# Antibody edits against a Woesearchaeota L7Ae-family protein

Target, a ribosomal L7Ae/L30e/S12e/Gadd45 family protein from a Candidatus Woesearchaeota archaeon: MEKLKQDLLESSEKLVFGTERNLKLLKDDRIKRIYITSNCIDTIKEEIKRYALHNGKTEIVELNATNSETGLICKKPFSISVIGLIK

Starting antibody Fv (heavy chain H:, light chain L:, each numbered sequentially; target residues take no prefix): VH: QVQLVQSGAEVKKPGASVKVSCRASGYTFSDDVLSWVRQAPGQGLEWMGWISLSGGYTDYSQKLQGRVTMTTDTSTNTVYMELRTLQSDDTAVYYCARLVESVDSYDEEYNESVWGQGTTVTVSS VL: DVVMTQSPLSLPVTLGQPASISCRSSQSLVDNQGYTFLNWFQQGPGQSPRRLIYKVSNRDSGVPDRFSGSGSGTDFTLKISRVEAEDVGVYYCMQMSKGPQTFGGGTKVEIK

In silico complex, binder last:
Amino acid sequence: MEKLKQDLLESSEKLVFGTERNLKLLKDDRIKRIYITSNCIDTIKEEIKRYALHNGKTEIVELNATNSETGLICKKPFSISVIGLIK
Amino acid sequence: QVQLVQSGAEVKKPGASVKVSCRASGYTFSDDVLSWVRQAPGQGLEWMGWISLSGGYTDYSQKLQGRVTMTTDTSTNTVYMELRTLQSDDTAVYYCARLVESVDSYDEEYNESVWGQGTTVTVSS
Amino acid sequence: DVVMTQSPLSLPVTLGQPASISCRSSQSLVDNQGYTFLNWFQQGPGQSPRRLIYKVSNRDSGVPDRFSGSGSGTDFTLKISRVEAEDVGVYYCMQMSKGPQTFGGGTKVEIK
């Protein structure tokens, strides 16, 4: 959570919200760090981990917060299951 | 299937408080956020605030700040909304509702709108 | 707070005819990620509201395809292609793009 709060403060323009948009970027190895919420669907978690392993240098951060709580922390009135920091 | 079941109607005098309960039933979904929305007689809908079912986060409408408190009992999946210093214009039907959307459309269970049956609160002298 | 203005306030319709409801916001509903969270709800007489449309144009589960949503920025529309008797009630737009969430004033749909 502290890394996400730091990225929100320092690198907000590089943050991409949403699973589909992040999976596309991750497949192209354009993600430096990816955040996964505690209640993210298991098949999505597994897909993210598989691409990150293939890429070799993508940092995965598993949050203790749910997608709804993550939305609130990001000051958004909607839930967010996956957040990526682009390279 | 998520259901939201609210406590029964209340009649109050000005200056009193009311505490309305909303019990979520179905599978465990302690990770959800519930909103409270009220509707005065013959009027539209007014958002009052949110609470996470874990009780970690709340956000209240500015109009009601200082008079409203929302709490949870996680052992029973129940959310409470307390409105203090009641006035006659607080007469309304009070709904709990699951209104949170997701950026991801694949989350169908999470994207479904669920509303409680409503709780009528009447404030009269 | 974002003000949501609906028109008309009252909409008498003939069964089988189309209906259209407008919703305007006081500021753009496109957020900094490019998402727009504009919902439509229906509240039948004596009932709790139910969601019809989310994210401007997506029908909720079980909502008939005669309902459609459109729009962008500040101007949004709900259309009913062929009004049925069960469509009576009050329709509300609601935005979730900017905190706090706000509702339109409602449009009452009645059968002539």

All structures and binding effects here are computed, and none has been tested experimentally.

## Mutant 1

Is H:Y57N + L:F37W predicted to strengthen or weaken binding?

Result: Predicted to weaken it, so the starting design remains the current lead. In CDR-H2, H:Y57 lies across the target's helical residues E69, L72 and I73, whereas the smaller asparagine reaches only L72. The CDR-L1 tryptophan keeps the contact with F78. Reduced helix coverage is a plausible cause, though neither edit is tested alone.

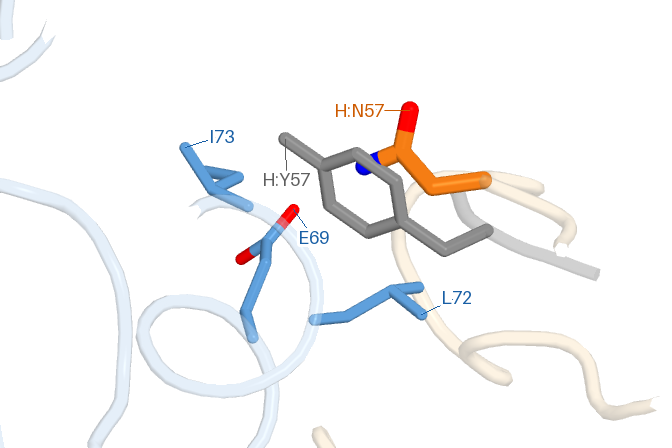
H:Y57N beside E69, L72 and I73, with the old side chain gray, the new one orange and target residues blue. Throughout, dashed lines are the polar contacts of just the one model drawn; the text follows the consensus of the predictions, so the two can differ.

## Mutant 2

Is H:D32Y + L:N32R likely to strengthen binding?

Result: No, it probably weakens it. L:N32 hydrogen-bonds to K76, while arginine turns instead to the backbone of S12 and E13, perhaps repelled by the lysine's charge. In CDR-H1, tyrosine loses the faint contact H:D32 makes with S68, so its bulk adds no lasting contact.

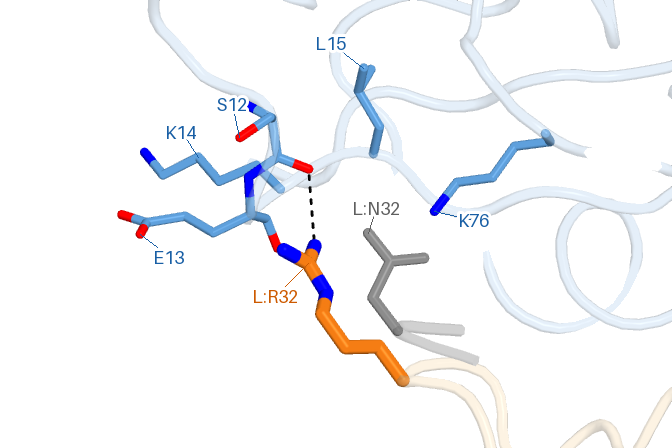
L:N32R with target residues S12 through L15 and K76.

## Mutant 3

Is H:E101K + H:Y106W + L:F37Y worth pursuing for binding?

Result: No, it is predicted to bind far worse. In the current lead, H:E101 of CDR-H3 bonds to S79 through its backbone, H:Y106 hydrogen-bonds to T19 and rests against I41, and L:F37 meets F78. The mutant cannot be placed reliably on the target, so contacts cannot show which edit is responsible.

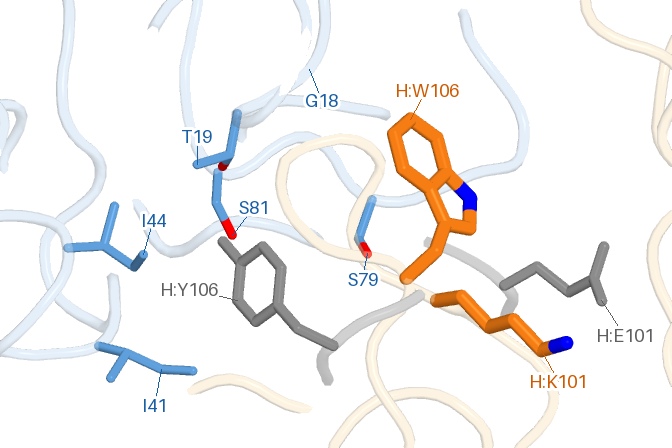
H:Y106W and H:E101K overlaid on the earlier complex, near T19, I41 and S79.

## Mutant 4

Does H:S52N + H:Y57K + H:D104S reduce predicted binding?

Result: Yes, it reduces it. H:D104 hydrogen-bonds to both the side chain and backbone of T19, at the start of a target helix, where aspartate is a classic partner. Serine merely grazes G18. Lysine at H:57 keeps only L72. A new hydrogen bond from H:N52 to S68 apparently cannot offset these losses.

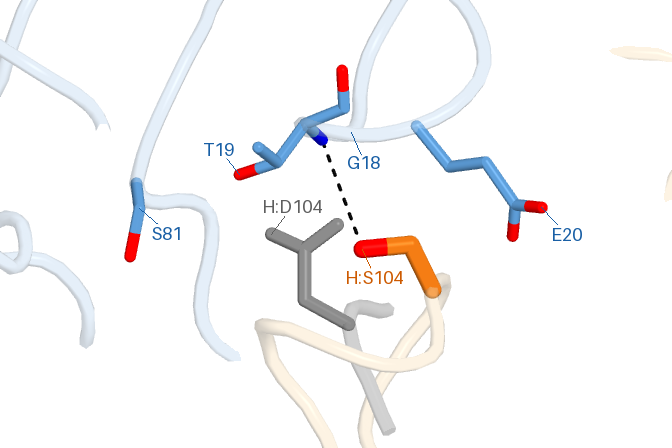
H:D104S near G18, T19, E20 and S81.

## Mutant 5

Where does H:S102Q + L:N32Q stand against the current lead in predicted binding?

Result: Behind it. The longer glutamines lose the hydrogen bonds from H:S102 to S79 and from L:N32 to K76, suggesting that short side chains fit these spots better. CDR-H3 also trades contacts, with H:V103 giving up its backbone bond to S79 and H:Y106 its bond to T19.

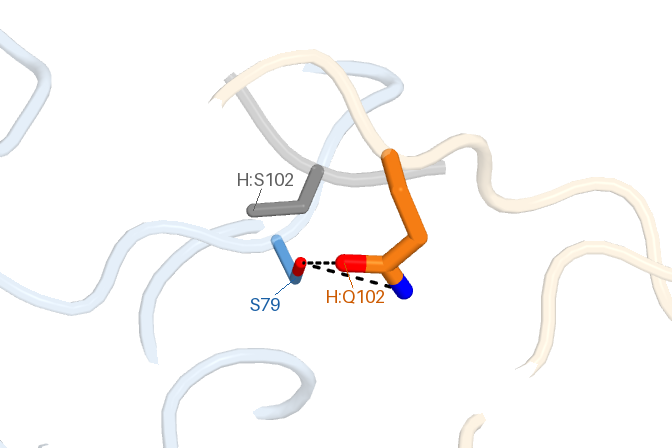
H:S102Q beside S79.

## Mutant 6

Is predicted binding enhanced by H:S52T + H:V100L + L:G99L?

Result: Yes, enhanced, and this becomes the current lead. In CDR-L3, leucine lies against K75 and P77, where glycine had no lasting contact. H:L100 extends valine's contact with F78 to S68 and S79, while H:T52 only brushes the helix. L:D31 also gains a salt bridge to K76. Added nonpolar coverage of the K75–S79 loop may explain the gain.

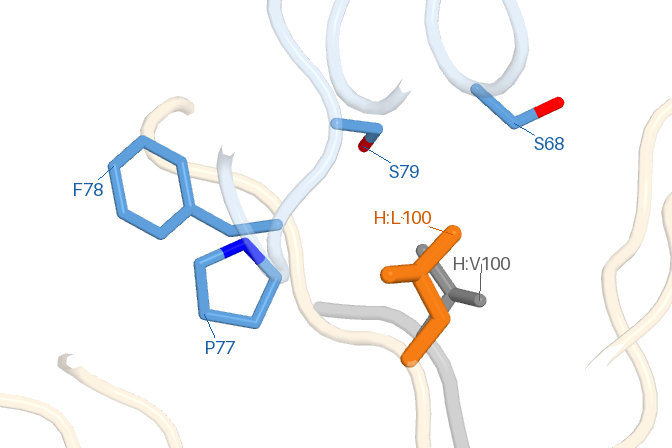
H:V100L among S68, P77, F78 and S79.

## Mutant 7

Is H:S102T + H:V103I + L:K98R predicted to strengthen or weaken binding?

Result: Predicted to strengthen it, and all three edits carry forward. H:I103 keeps F78 and reaches F17, a suitable aromatic neighbor for a greasy side chain, but gives up I80 and the backbone bond to S79. H:T102 makes only glancing contact, and L:R98 nothing steady. Elsewhere, H:D59 gains a salt bridge to K75 as L:D31 loses its bridge to K76. No single edit can be credited.

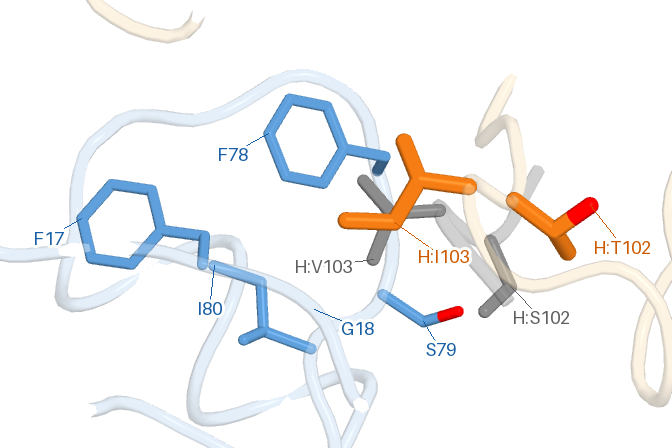
H:V103I and H:S102T near F17, F78, S79 and I80.

## Mutant 8

Is H:S30L + H:D104L likely to strengthen binding?

Result: No, it probably weakens it greatly. Leucine cannot accept the hydrogen bonds H:D104 takes from T19, and it loses touch with the target. Nearby, H:Y106 lets go of T19 and I41. Neither residue at H:30 makes steady contact, so the aspartate's removal is the likelier cause, even though it ends a possible repulsion with E20.

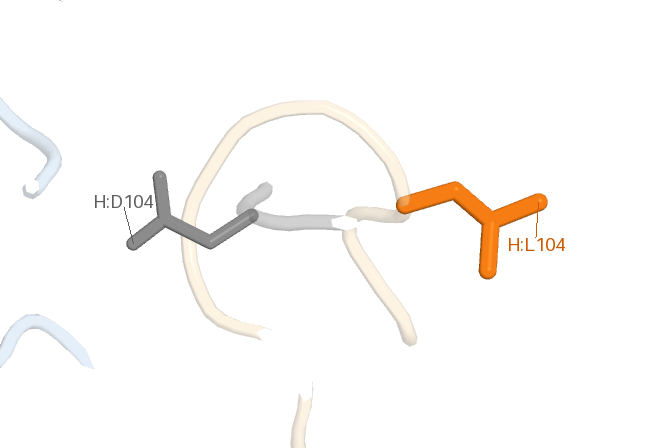
H:D104L with the earlier binder overlaid on the new complex, and no target residue close enough to draw.

## Mutant 9

Is H:D31N + H:D32S + L:L99A worth pursuing for binding?

Result: No, it is expected to bind worse. H:N31 hydrogen-bonds to T66, N67 and S68, where aspartate had a backbone bond to S68, and H:32 stays marginal. However, alanine at L:99 falls short of K75, and H:V33 loses L72. The lost nonpolar contact may outweigh new hydrogen bonds, which must compete with water.

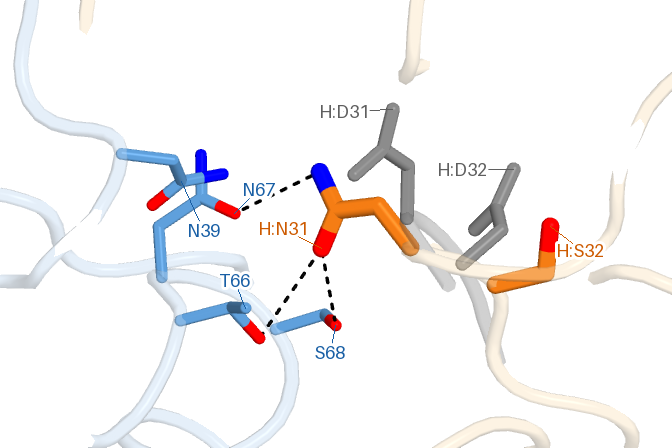
H:D31N and H:D32S near N39, T66, N67 and S68.

## Mutant 10

Does H:D31S + H:E101S reduce predicted binding?

Result: No, binding holds about level, and the current lead stays. H:S31 keeps the backbone bond to S68, and H:S101 keeps the one to P77 while losing S79. Both positions bond through the main chain, which may explain why their charges are dispensable here. H:L100 loses contacts, while H:G55 gains a bond to E69.

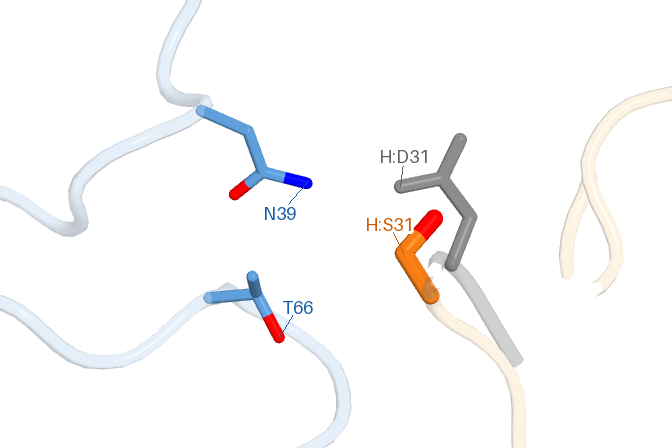
H:D31S near N39 and T66.

## Mutant 11

Where does H:I103Y + L:Q33D + L:M96L stand against the current lead in predicted binding?

Result: Far behind it. L:Q33 lies along a target strand, hydrogen-bonding to the backbone of L15 and F17. Aspartate is shorter and has no side-chain donor, and it swaps these bonds for a salt bridge with R21. H:Y103 retains F17 and F78, and L:L96 retains P77. Losing the strand is a likely cause, though the H:D59 bridge to K75 also disappears.

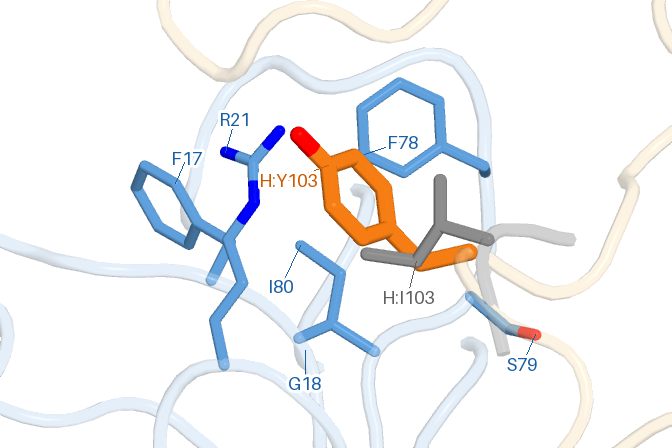
H:I103Y among F17, G18, R21, F78, S79 and I80.

## Mutant 12

Is predicted binding enhanced by H:Y57K + L:Y35Q?

Result: No, diminished. Lysine preserves the contacts of H:Y57 with E69 and I73, but forms no salt bridge. The ring of L:Y35 rests against R21 and F78, whereas glutamine only skims R21. H:D104 and H:Y106 also lose hydrogen bonds to T19. A flat aromatic face seems to suit the R21/F78 patch better.

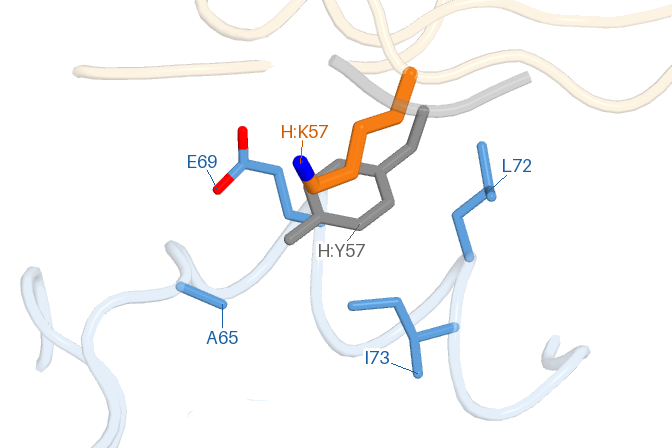
H:Y57K near A65, E69, L72 and I73.

## Mutant 13

Is H:S30A + H:D59A + L:F37K predicted to strengthen or weaken binding?

Result: Predicted to weaken it sharply. Alanine at H:59 removes the salt bridge to K75. Lysine at L:37 keeps F78 but loses P77, and it brings a charge to a nonpolar patch. Either could be costly, while H:30 makes no steady contact before or after.

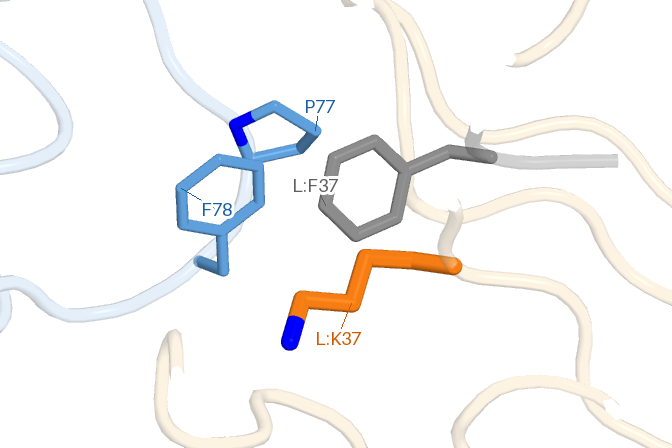
L:F37K beside P77 and F78.

## Mutant 14

Is H:D104A + L:Y35D likely to strengthen binding?

Result: No, it probably weakens it severely. Alanine gives up G18 and T19, and H:Y106 again loses T19 and I41. L:D35 forms a salt bridge with R21 but abandons F78. As in mutant 11, pairing with R21 does not appear to repay the contacts surrendered.

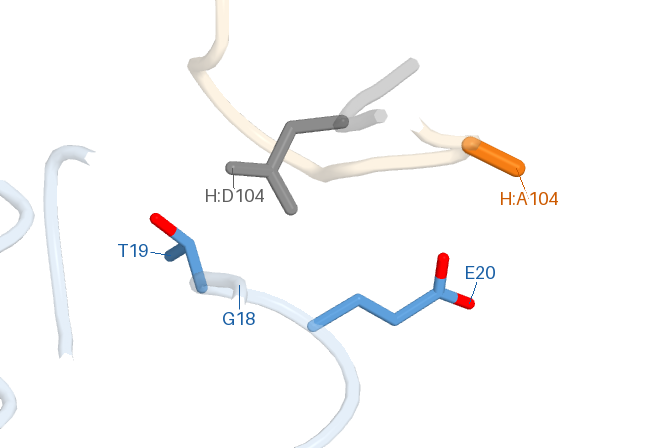
H:D104A near G18, T19 and E20.

## Mutant 15

Is H:T52S + H:L100V + H:S105E worth pursuing for binding?

Result: Not for binding, which is predicted to be about unchanged, so the current lead stays. H:S52 loses L72, H:V100 keeps only F78, and glutamate at H:105 loses serine's hydrogen bond to E20. These losses do not explain the level outcome. Since two edits of mutant 6 are undone here, L:G99L may have mattered most there, although it is never isolated.

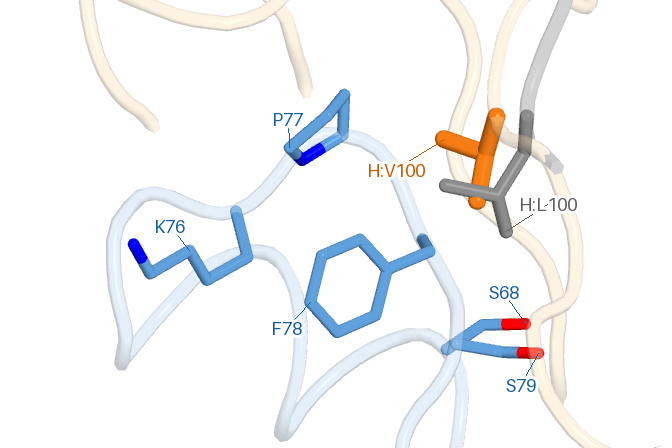
H:L100V near S68 and K76 through S79.

## Mutant 16

Does H:L100F + L:D31V + L:Y35W reduce predicted binding?

Result: Yes, by a large margin. H:F100 touches the same residues as leucine, and L:V31 settles against F78, which aspartate only brushed. Tryptophan at L:35, however, loses both R21 and F78, suggesting that aromatic character alone is insufficient there. H:D59 loses K75 and H:E101 loses P77, so the added bulk may also disturb the overall fit.

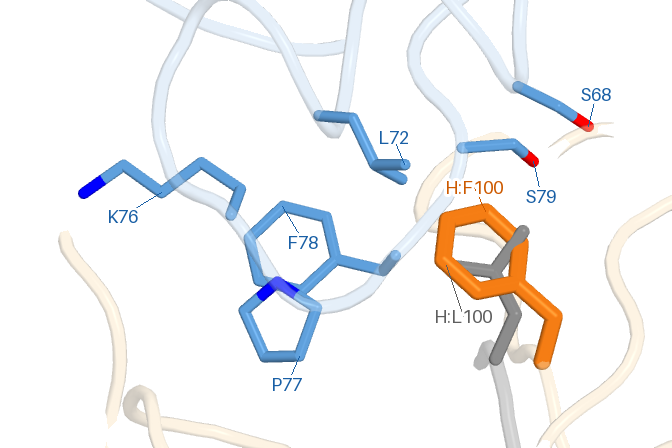
H:L100F near S68, L72 and K76 through S79.

## Mutant 17

Where does H:D107E + L:M96R stand against the current lead in predicted binding?

Result: Ahead of it, and both edits are kept. H:E107 only grazes N67, S79 and S81, as aspartate did, and L:R96 lies against P77, as methionine did. Elsewhere, H:S30 gains a hydrogen bond to N39, while H:L100 loses S68 and P77. The contacts offer no clear reason for the gain.

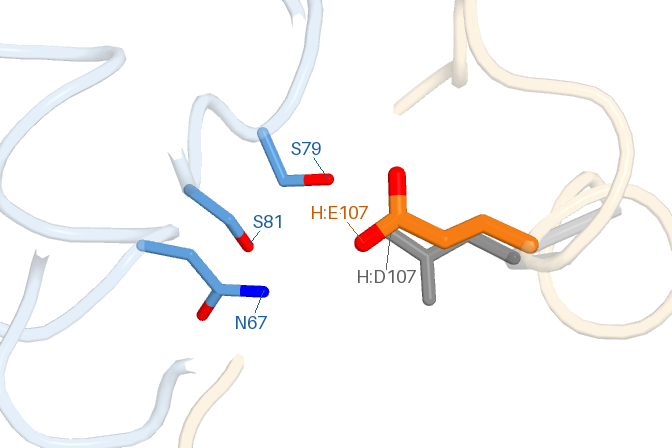
H:D107E near N67, S79 and S81.

## The best design and what the predictions favor

Mutant 17 is the best design, predicted to bind far better than the start, with a confidently modeled interface. It carries H:S52T + H:V100L + H:S102T + H:V103I + H:D107E + L:M96R + L:K98R + L:G99L.

Final sequence: VH: QVQLVQSGAEVKKPGASVKVSCRASGYTFSDDVLSWVRQAPGQGLEWMGWITLSGGYTDYSQKLQGRVTMTTDTSTNTVYMELRTLQSDDTAVYYCARLLETIDSYEEEYNESVWGQGTTVTVSS VL: DVVMTQSPLSLPVTLGQPASISCRSSQSLVDNQGYTFLNWFQQGPGQSPRRLIYKVSNRDSGVPDRFSGSGSGTDFTLKISRVEAEDVGVYYCMQRSRLPQTFGGGTKVEIK

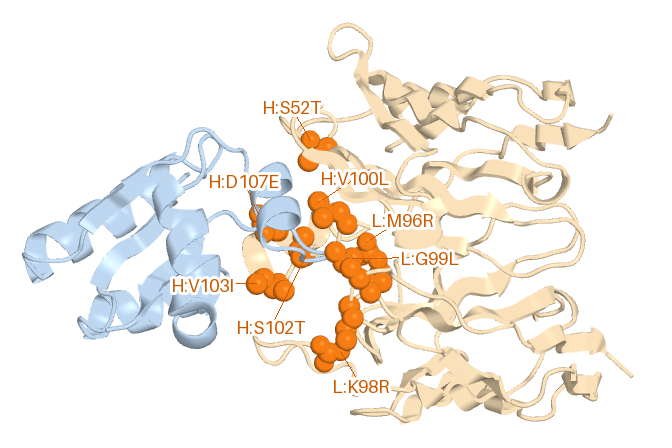
The final complex, with the target pale blue, the binder pale orange and side chains that differ from the start as orange spheres.

Because edits always come in groups, preferences at individual positions are inferences.

Around the target's K75–S79 loop, the predictions favor nonpolar coverage: phenylalanine at L:37, leucine at L:99, isoleucine at H:103, and leucine or valine at H:100. The loop's lysines suit acidic or short polar partners, with H:D59 at K75 and L:D31 and L:N32 at K76. Along the E69–I73 helix, the favored partners are the aromatic H:W50 and H:Y57.

From L15 to R21, precise hydrogen bonding and shape appear to matter most. The predictions favor L:Q33 on the strand backbone, H:D104 and H:Y106 at T19, and L:Y35 between R21 and F78. H:31 and H:101, which can bond through their backbones, tolerate serine.

The changes to avoid are replacing H:D104, L:Y35 or H:Y57, lengthening L:N32, putting a charge at L:37, and trading established contacts for a salt bridge to R21. Every mutant with one of these changes is predicted to bind worse.